Mutating a minibinder against a HEPN domain protein

The starting design is a helical minibinder of 67 residues that lies against a largely helical surface of its target, a HEPN domain-containing protein from Atribacteria bacterium. Every structure and binding effect described here is computed, not measured.

Target sequence: MKKHRKESKRWFDQSLEDLISAKILHYNKRYYLVCFLSHQIVEKALKSVIYLNKEDLVLGHSIKKLSNWAGEFDNRFKKLGLEVSILDTYYIPTRYPNGLPDGIPAEIFNKNIAQNALNLVKKSIKVVRNYLILNFFRII

Starting design: MDVRRLFDQLLTTGDFSDAEVREFADLVKNSDEFSDDEKAMMLRFLRAIIILNKDDEEVVRRYARRR

A model of the two together, with the target as the first chain:
Amino acid sequence: MKKHRKESKRWFDQSLEDLISAKILHYNKRYYLVCFLSHQIVEKALKSVIYLNKEDLVLGHSIKKLSNWAGEFDNRFKKLGLEVSILDTYYIPTRYPNGLPDGIPAEIFNKNIAQNALNLVKKSIKVVRNYLILNFFRII
Amino acid sequence: MDVRRLFDQLLTTGDFSDAEVREFADLVKNSDEFSDDEKAMMLRFLRAIIILNKDDEEVVRRYARRR
Repeated sequence: MKKHRKESKRWFDQSLEDLISAKILHYNKRYYLVCFLSHQIVEKALKSVIYLNKEDLVLGHSIKKLSNWAGEFDNRFKKLGLEVSILDTYYIPTRYPNGLPDGIPAEIFNKNIAQNALNLVKKSIKVVRNYLILNFFRII
Repeated sequence: MDVRRLFDQLLTTGDFSDAEVREFADLVKNSDEFSDDEKAMMLRFLRAIIILNKDDEEVVRRYARRR
């Protein structure tokens, strides 16, 4: 398997492991971590697309920037980014109280916020998965 | 119907029973059109479908409570 295919697979595989973890945490009502992992899942899934397109070093945590970058290869990722870049707001405040004006992440990020985040994750994984299937094999 | 066309159909419908996913996985495993690496990646994409379709309790039973 070529280097960029291997890297793409690694990032997609990890995004799926994070999704499994997020569902476990959601079942156990650990909603702030569901929100954090939702950002992480989509970041990793978008990086898998970018690595598949032979980029050597894909840095950054911004879903908005990563979706625009992936959109250079397929416009569907720019459209996806419009819907899911709200997840960028979960990157810091789910982990640190000083990212919030008051309270703690465990109290602020509730069931409804976490469910909405997981819905955005599912949409993102479907778009990325479909892209990877069509482009990973290049019509075998 | 070849494996590629079946895979495209499954992707376009977007919703699969566990039986349909298992049947497709068997077709992929038994095909001689793909390398072992390619088959492994196709099976990984099918796993993504399964995870997305399972409710959280099912995911806990499968992944958190087993060794």

The binder's helix 3 supplies most of the interface. Its M41, F45, I51 and L52 rest on a stretch that includes the target's F12, L19, I20, L132 and F136, while its R44 and R47 form salt bridges with target D13 and E17. Helix 1 touches the target around I133, and helix 4 covers it from I20 to Y27.

The first mutant, E38->A with D56->R, is predicted to bind far more loosely than the start. Binder E38 originally lies against target F137 and I140, while D56 forms a salt bridge with target K23 and a hydrogen bond with H26. Arginine would put a positive charge beside that lysine, a plausible cost, but the mutant cannot be placed reliably and either mutation could be responsible.

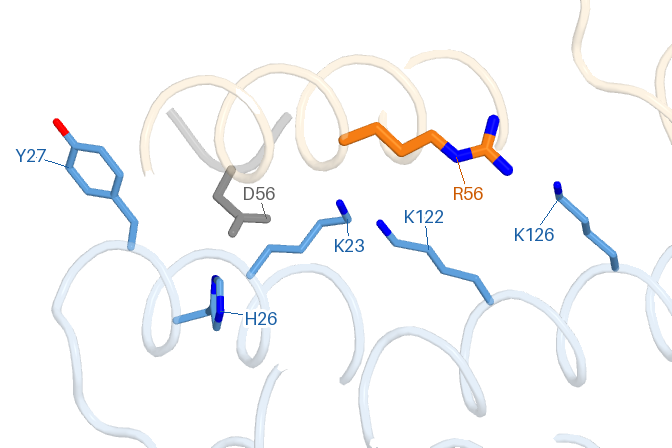
D56->R laid onto the earlier pose, with the old side chain gray, the new one orange, and target residues including K23, H26 and Y27 blue. The close-ups each come from a single predicted structure, whose polar contacts are dashed; the description keeps to bonds found in a majority of the models.

The V59->N mutant is expected to bind much less strongly. The binder's valine sits against target I20 and K23, and with asparagine no dependable arrangement emerges. An amide may pay for shedding water here without finding hydrogen bonds in return.

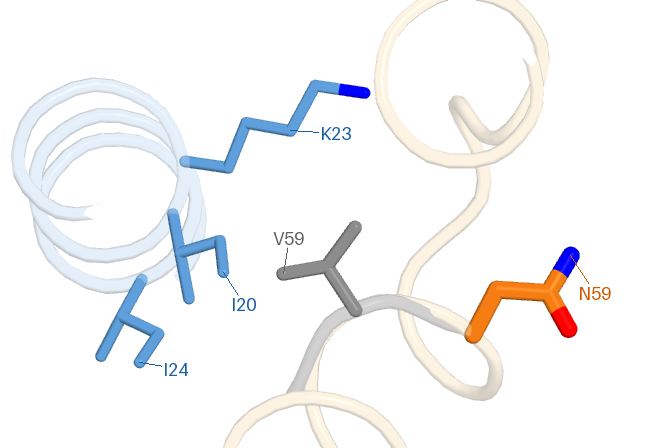
V59->N beside target I20, K23 and I24.

The short version for L11->W with L52->H: much worse predicted binding. Binder L11 meets target N130 and I133, and L52 nestles among target L19, K122, I125 and K126. A bulky indole or a polar imidazole could each spoil a leucine's fit, though the uncertain placement leaves the cause open.

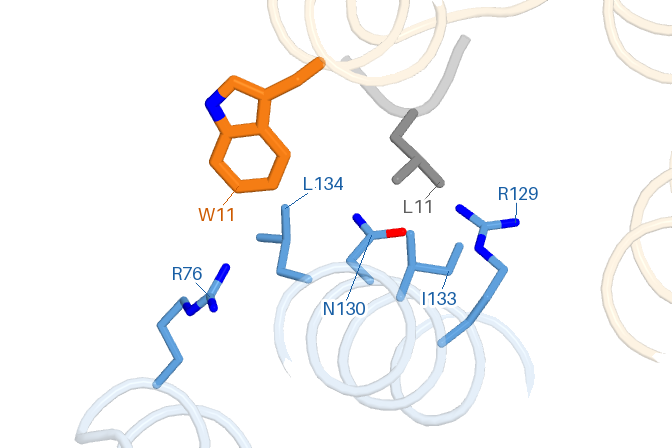
L11->W laid onto the earlier pose, near target R129, N130, I133 and L134.

In a word, the prediction for F7->M is neutral. Methionine touches target I133 just as phenylalanine does, suggesting that this contact can do without an aromatic ring. The start remains the best design so far.

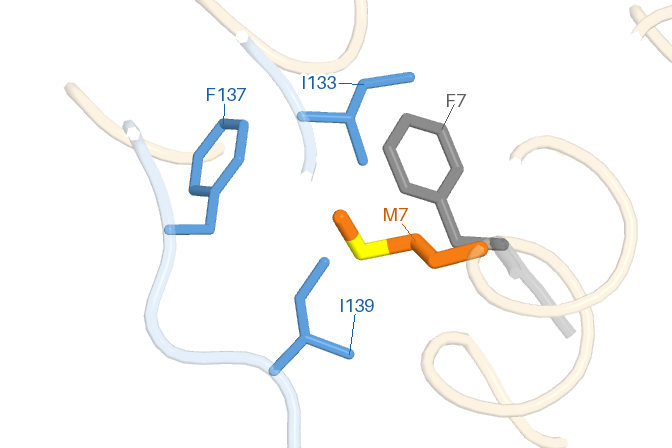
F7->M beside target I133, F137 and I139.

Introducing A40->S is predicted to strengthen binding. Alanine has no lasting contact with the target, whereas the serine forms a hydrogen bond with target K9. Elsewhere, binder M41 gains target L132 and binder I49 loses its packing against target R129. The likely benefit is a polar partner for the lysine at little cost in bulk. S40 is carried forward.

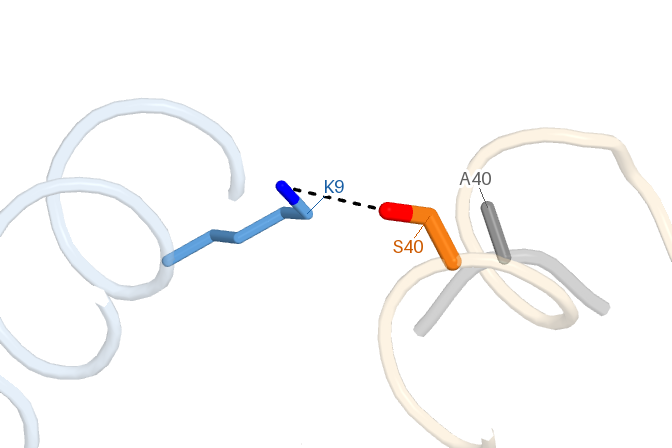
A40->S beside target K9.

In the Y63->M mutant, modelled binding is weaker than in the best design so far. The tyrosine rests on target I20, but methionine lies on target I24, which binder A64 stops touching. Binder F34 picks up target I140, apparently without making up the difference. A broad ring may cover I20 better than a flexible chain can.

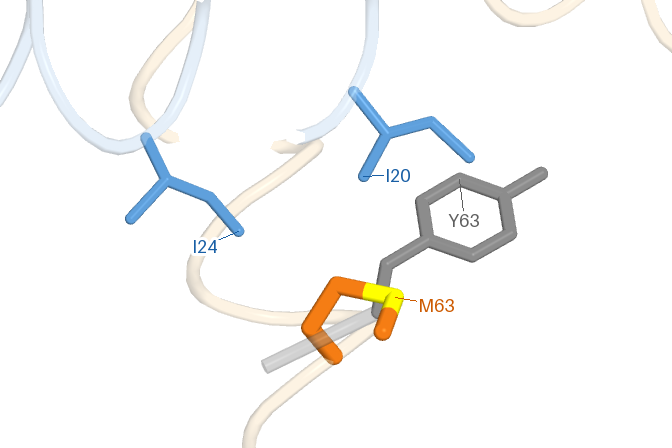
Y63->M beside target I20 and I24.

As for E57->G, it is predicted to bind much like the best design so far. Glutamate leans on target Y27 and glycine only grazes it, so that contact seems to contribute little. The mutation is not kept.

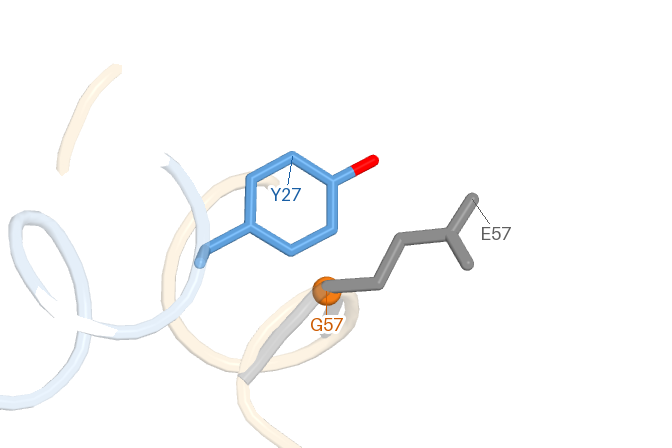
E57->G beside target Y27.

The mutant combining E38->M and I51->M is expected to bind far less strongly. Beforehand, binder E38 touches target F137 and I51 lies on target L19 and I20; afterward, the binder has no trustworthy position. Methionine is hydrophobic like those partners, so the trouble may be the lost charge at 38 or the changed shape at 51.

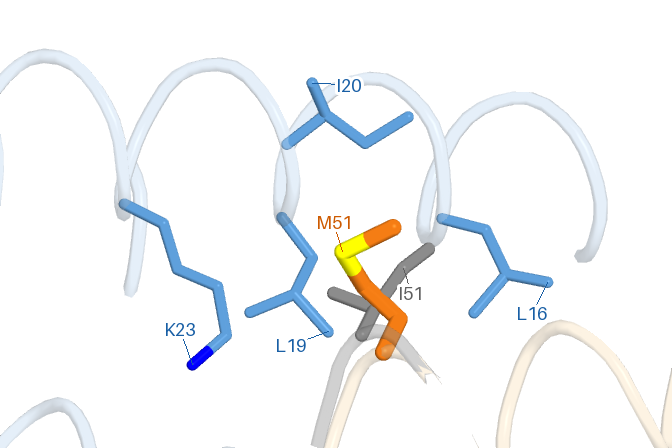
I51->M beside target L16, L19, I20 and K23.

For L52->Q, the short version is much worse computed binding. The leucine fits against target L19, K122 and I125, and the mutant finds no convincing way to dock. A polar amide probably suits this greasy patch poorly. The same reasoning could apply to the earlier histidine, though only glutamine is tested alone.

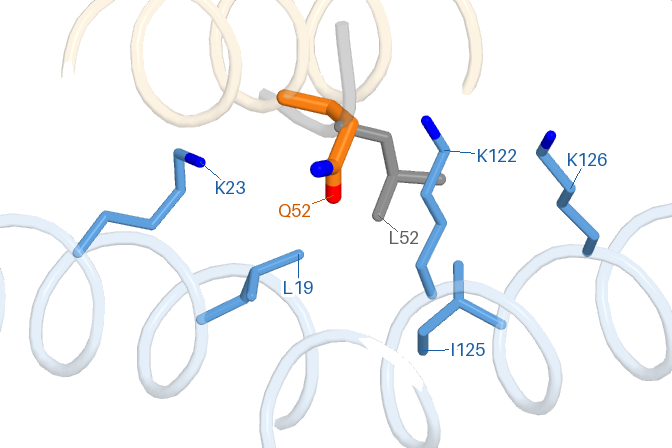
L52->Q laid onto the earlier pose, near target L19, K122, I125 and K126.

Summed up briefly, the prediction for R47->K with A48->S is far better. Lysine preserves the salt bridge to target E17. Serine keeps alanine's contact with target L16 and adds a hydrogen bond to target R129, while binder E38 gains a salt bridge with target R5. The new hydrogen bond is an attractive explanation, but neither mutation is tested separately. Both join S40 in the best design so far.

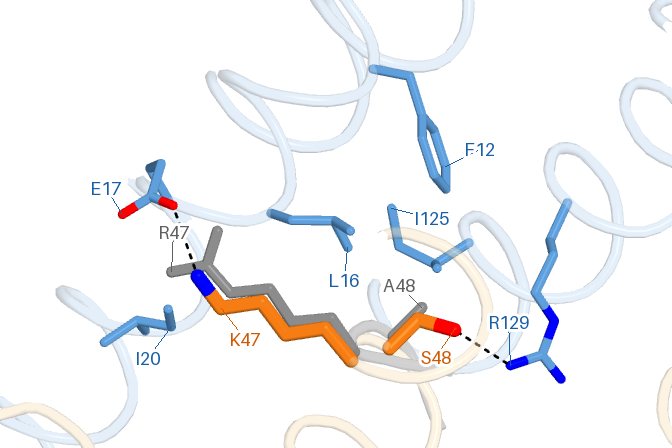
R47->K and A48->S among target residues including L16, E17 and R129.

Introducing F34->I is predicted to lower binding sharply. From a binder loop, phenylalanine reaches target I139 and I140, whereas isoleucine makes no consistent contact. Binder L10, L11 and E38 also lose target I133, N130 and R5, respectively, although binder D37 gains a salt bridge with target K9. The shorter, branched side chain may be unable to hold the target's tail.

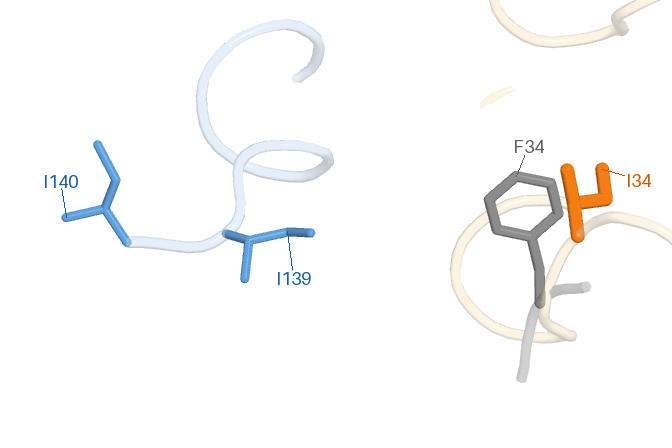
F34->I beside target I139 and I140.

In the I51->V mutant, modelled binding is about as strong as in the best design so far. Valine retains the packing on target L19 and I20 and the backbone hydrogen bond to target K23. Isoleucine's extra carbon appears dispensable, but with no clear gain, I51 stays.

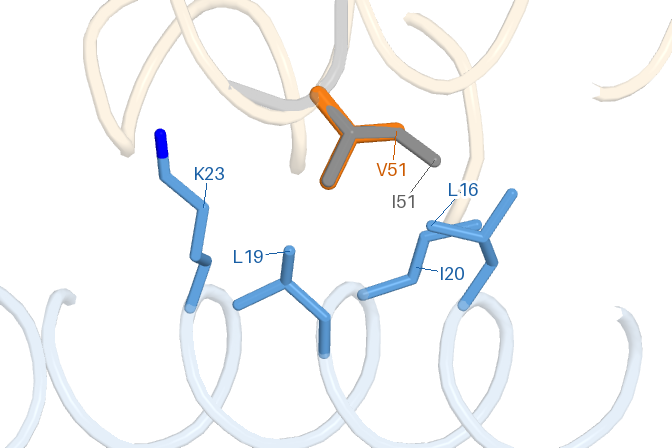
I51->V beside target L16, L19, I20 and K23.

With I51->A and V60->A together, the binder is predicted to hold the target far more loosely. These mutations trim the side chains covering target L19 and I20 on one side and I24 and Y27 on the other, and no reliable complex results. Lost hydrophobic surface is the likely reason, with each position's share unknown.

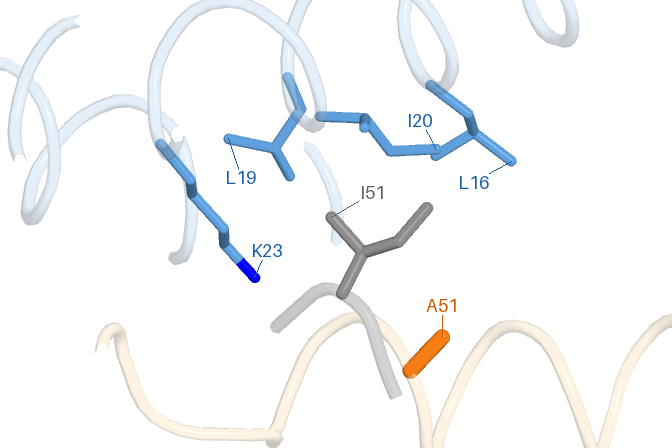
I51->A beside target L16, L19, I20 and K23.

The mutant pairing E38->K with D56->Q is expected to bind much less strongly. Binder E38 and D56 form salt bridges with target R5 and K23, and the mutations reverse one charge and erase the other. That could well weaken attraction to these basic residues, although the mutant's position is too uncertain to show it.

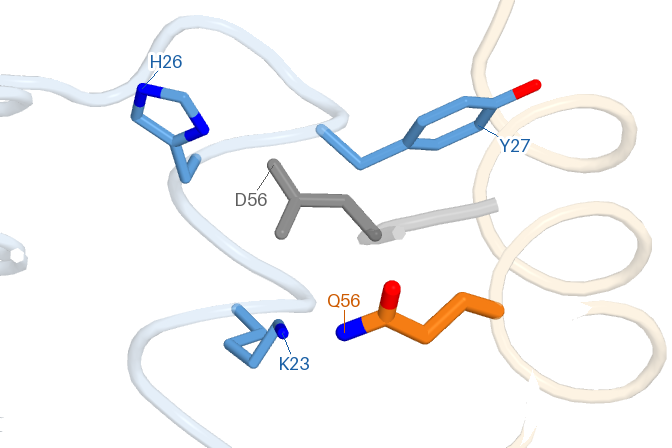
D56->Q laid onto the earlier pose, near target K23, H26 and Y27.

The short version for F34->L with F45->A: worse predicted binding. Binder F45 spans target F12, R129, L132, I133 and F137, of which alanine keeps only R129 and I133. Leucine at 34 trades target I139 and I140 for F137. Other contacts shift too, with binder E38 losing its salt bridge and D37 gaining one. Losing two rings plausibly costs packing, yet the drop is smaller than with F34->I alone, perhaps because leucine still reaches the target.

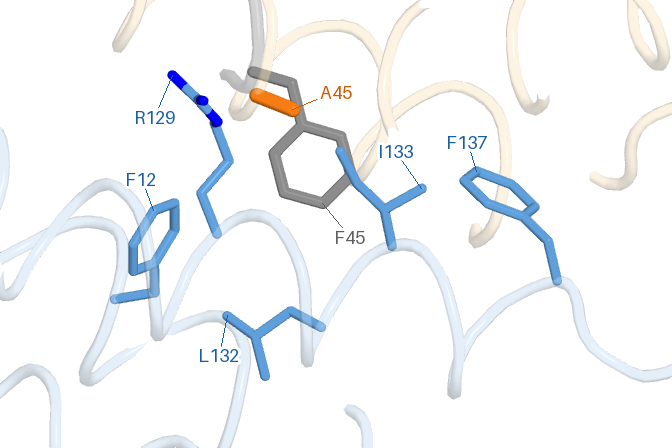
F45->A among target F12, R129, L132, I133 and F137.

In a word, the prediction for I49->V is better. Both side chains merely brush target R129, so the contacts do not explain the gain. V49 is kept.

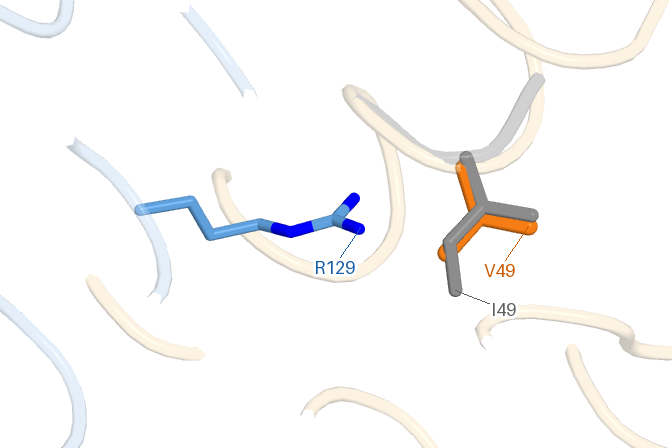
I49->V beside target R129.

The best design overall carries A40->S, R47->K, A48->S and I49->V. It is predicted to bind far better than the start, and its interface is modelled with confidence.

Final design: MDVRRLFDQLLTTGDFSDAEVREFADLVKNSDEFSDDEKSMMLRFLKSVIILNKDDEEVVRRYARRR

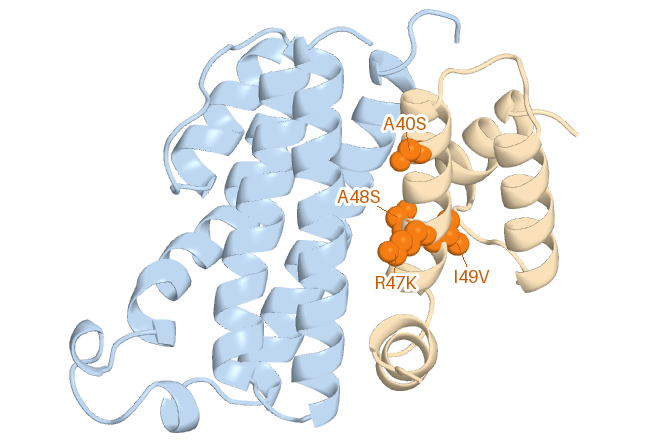
The final complex, with the target pale blue, the binder pale orange, and the side chains from A40->S, R47->K, A48->S and I49->V as orange spheres.

Against this target, the predictions favor a hydrophobic strip edged with matched polar groups. Binder M41 and F45 cover the target around F12, L132 and F137, isoleucine or valine at 51 covers target L19 and I20, and leucine at 52 meets target I125. Binder V59, V60 and Y63 extend the strip along helix 4, and phenylalanine is preferred at 34, although it makes no steady contact in the final model. Among the binder's polar positions, the favored design has serines at 40 and 48 for target K9 and R129, positive charges at 44 and 47 for target D13 and E17, and aspartate at 56 for target K23 and H26. Valine is favored at binder position 49, while methionine at 7 and glycine at 57 are tolerated.

The predictions argue against polar side chains at binder positions 52 and 59, isoleucine at 34 and methionine at 63. On the less direct evidence of paired mutations, they also discourage replacing the acids at 38 and 56, putting tryptophan at 11 or methionine at 51, and cutting 45, 51 or 60 down to alanine.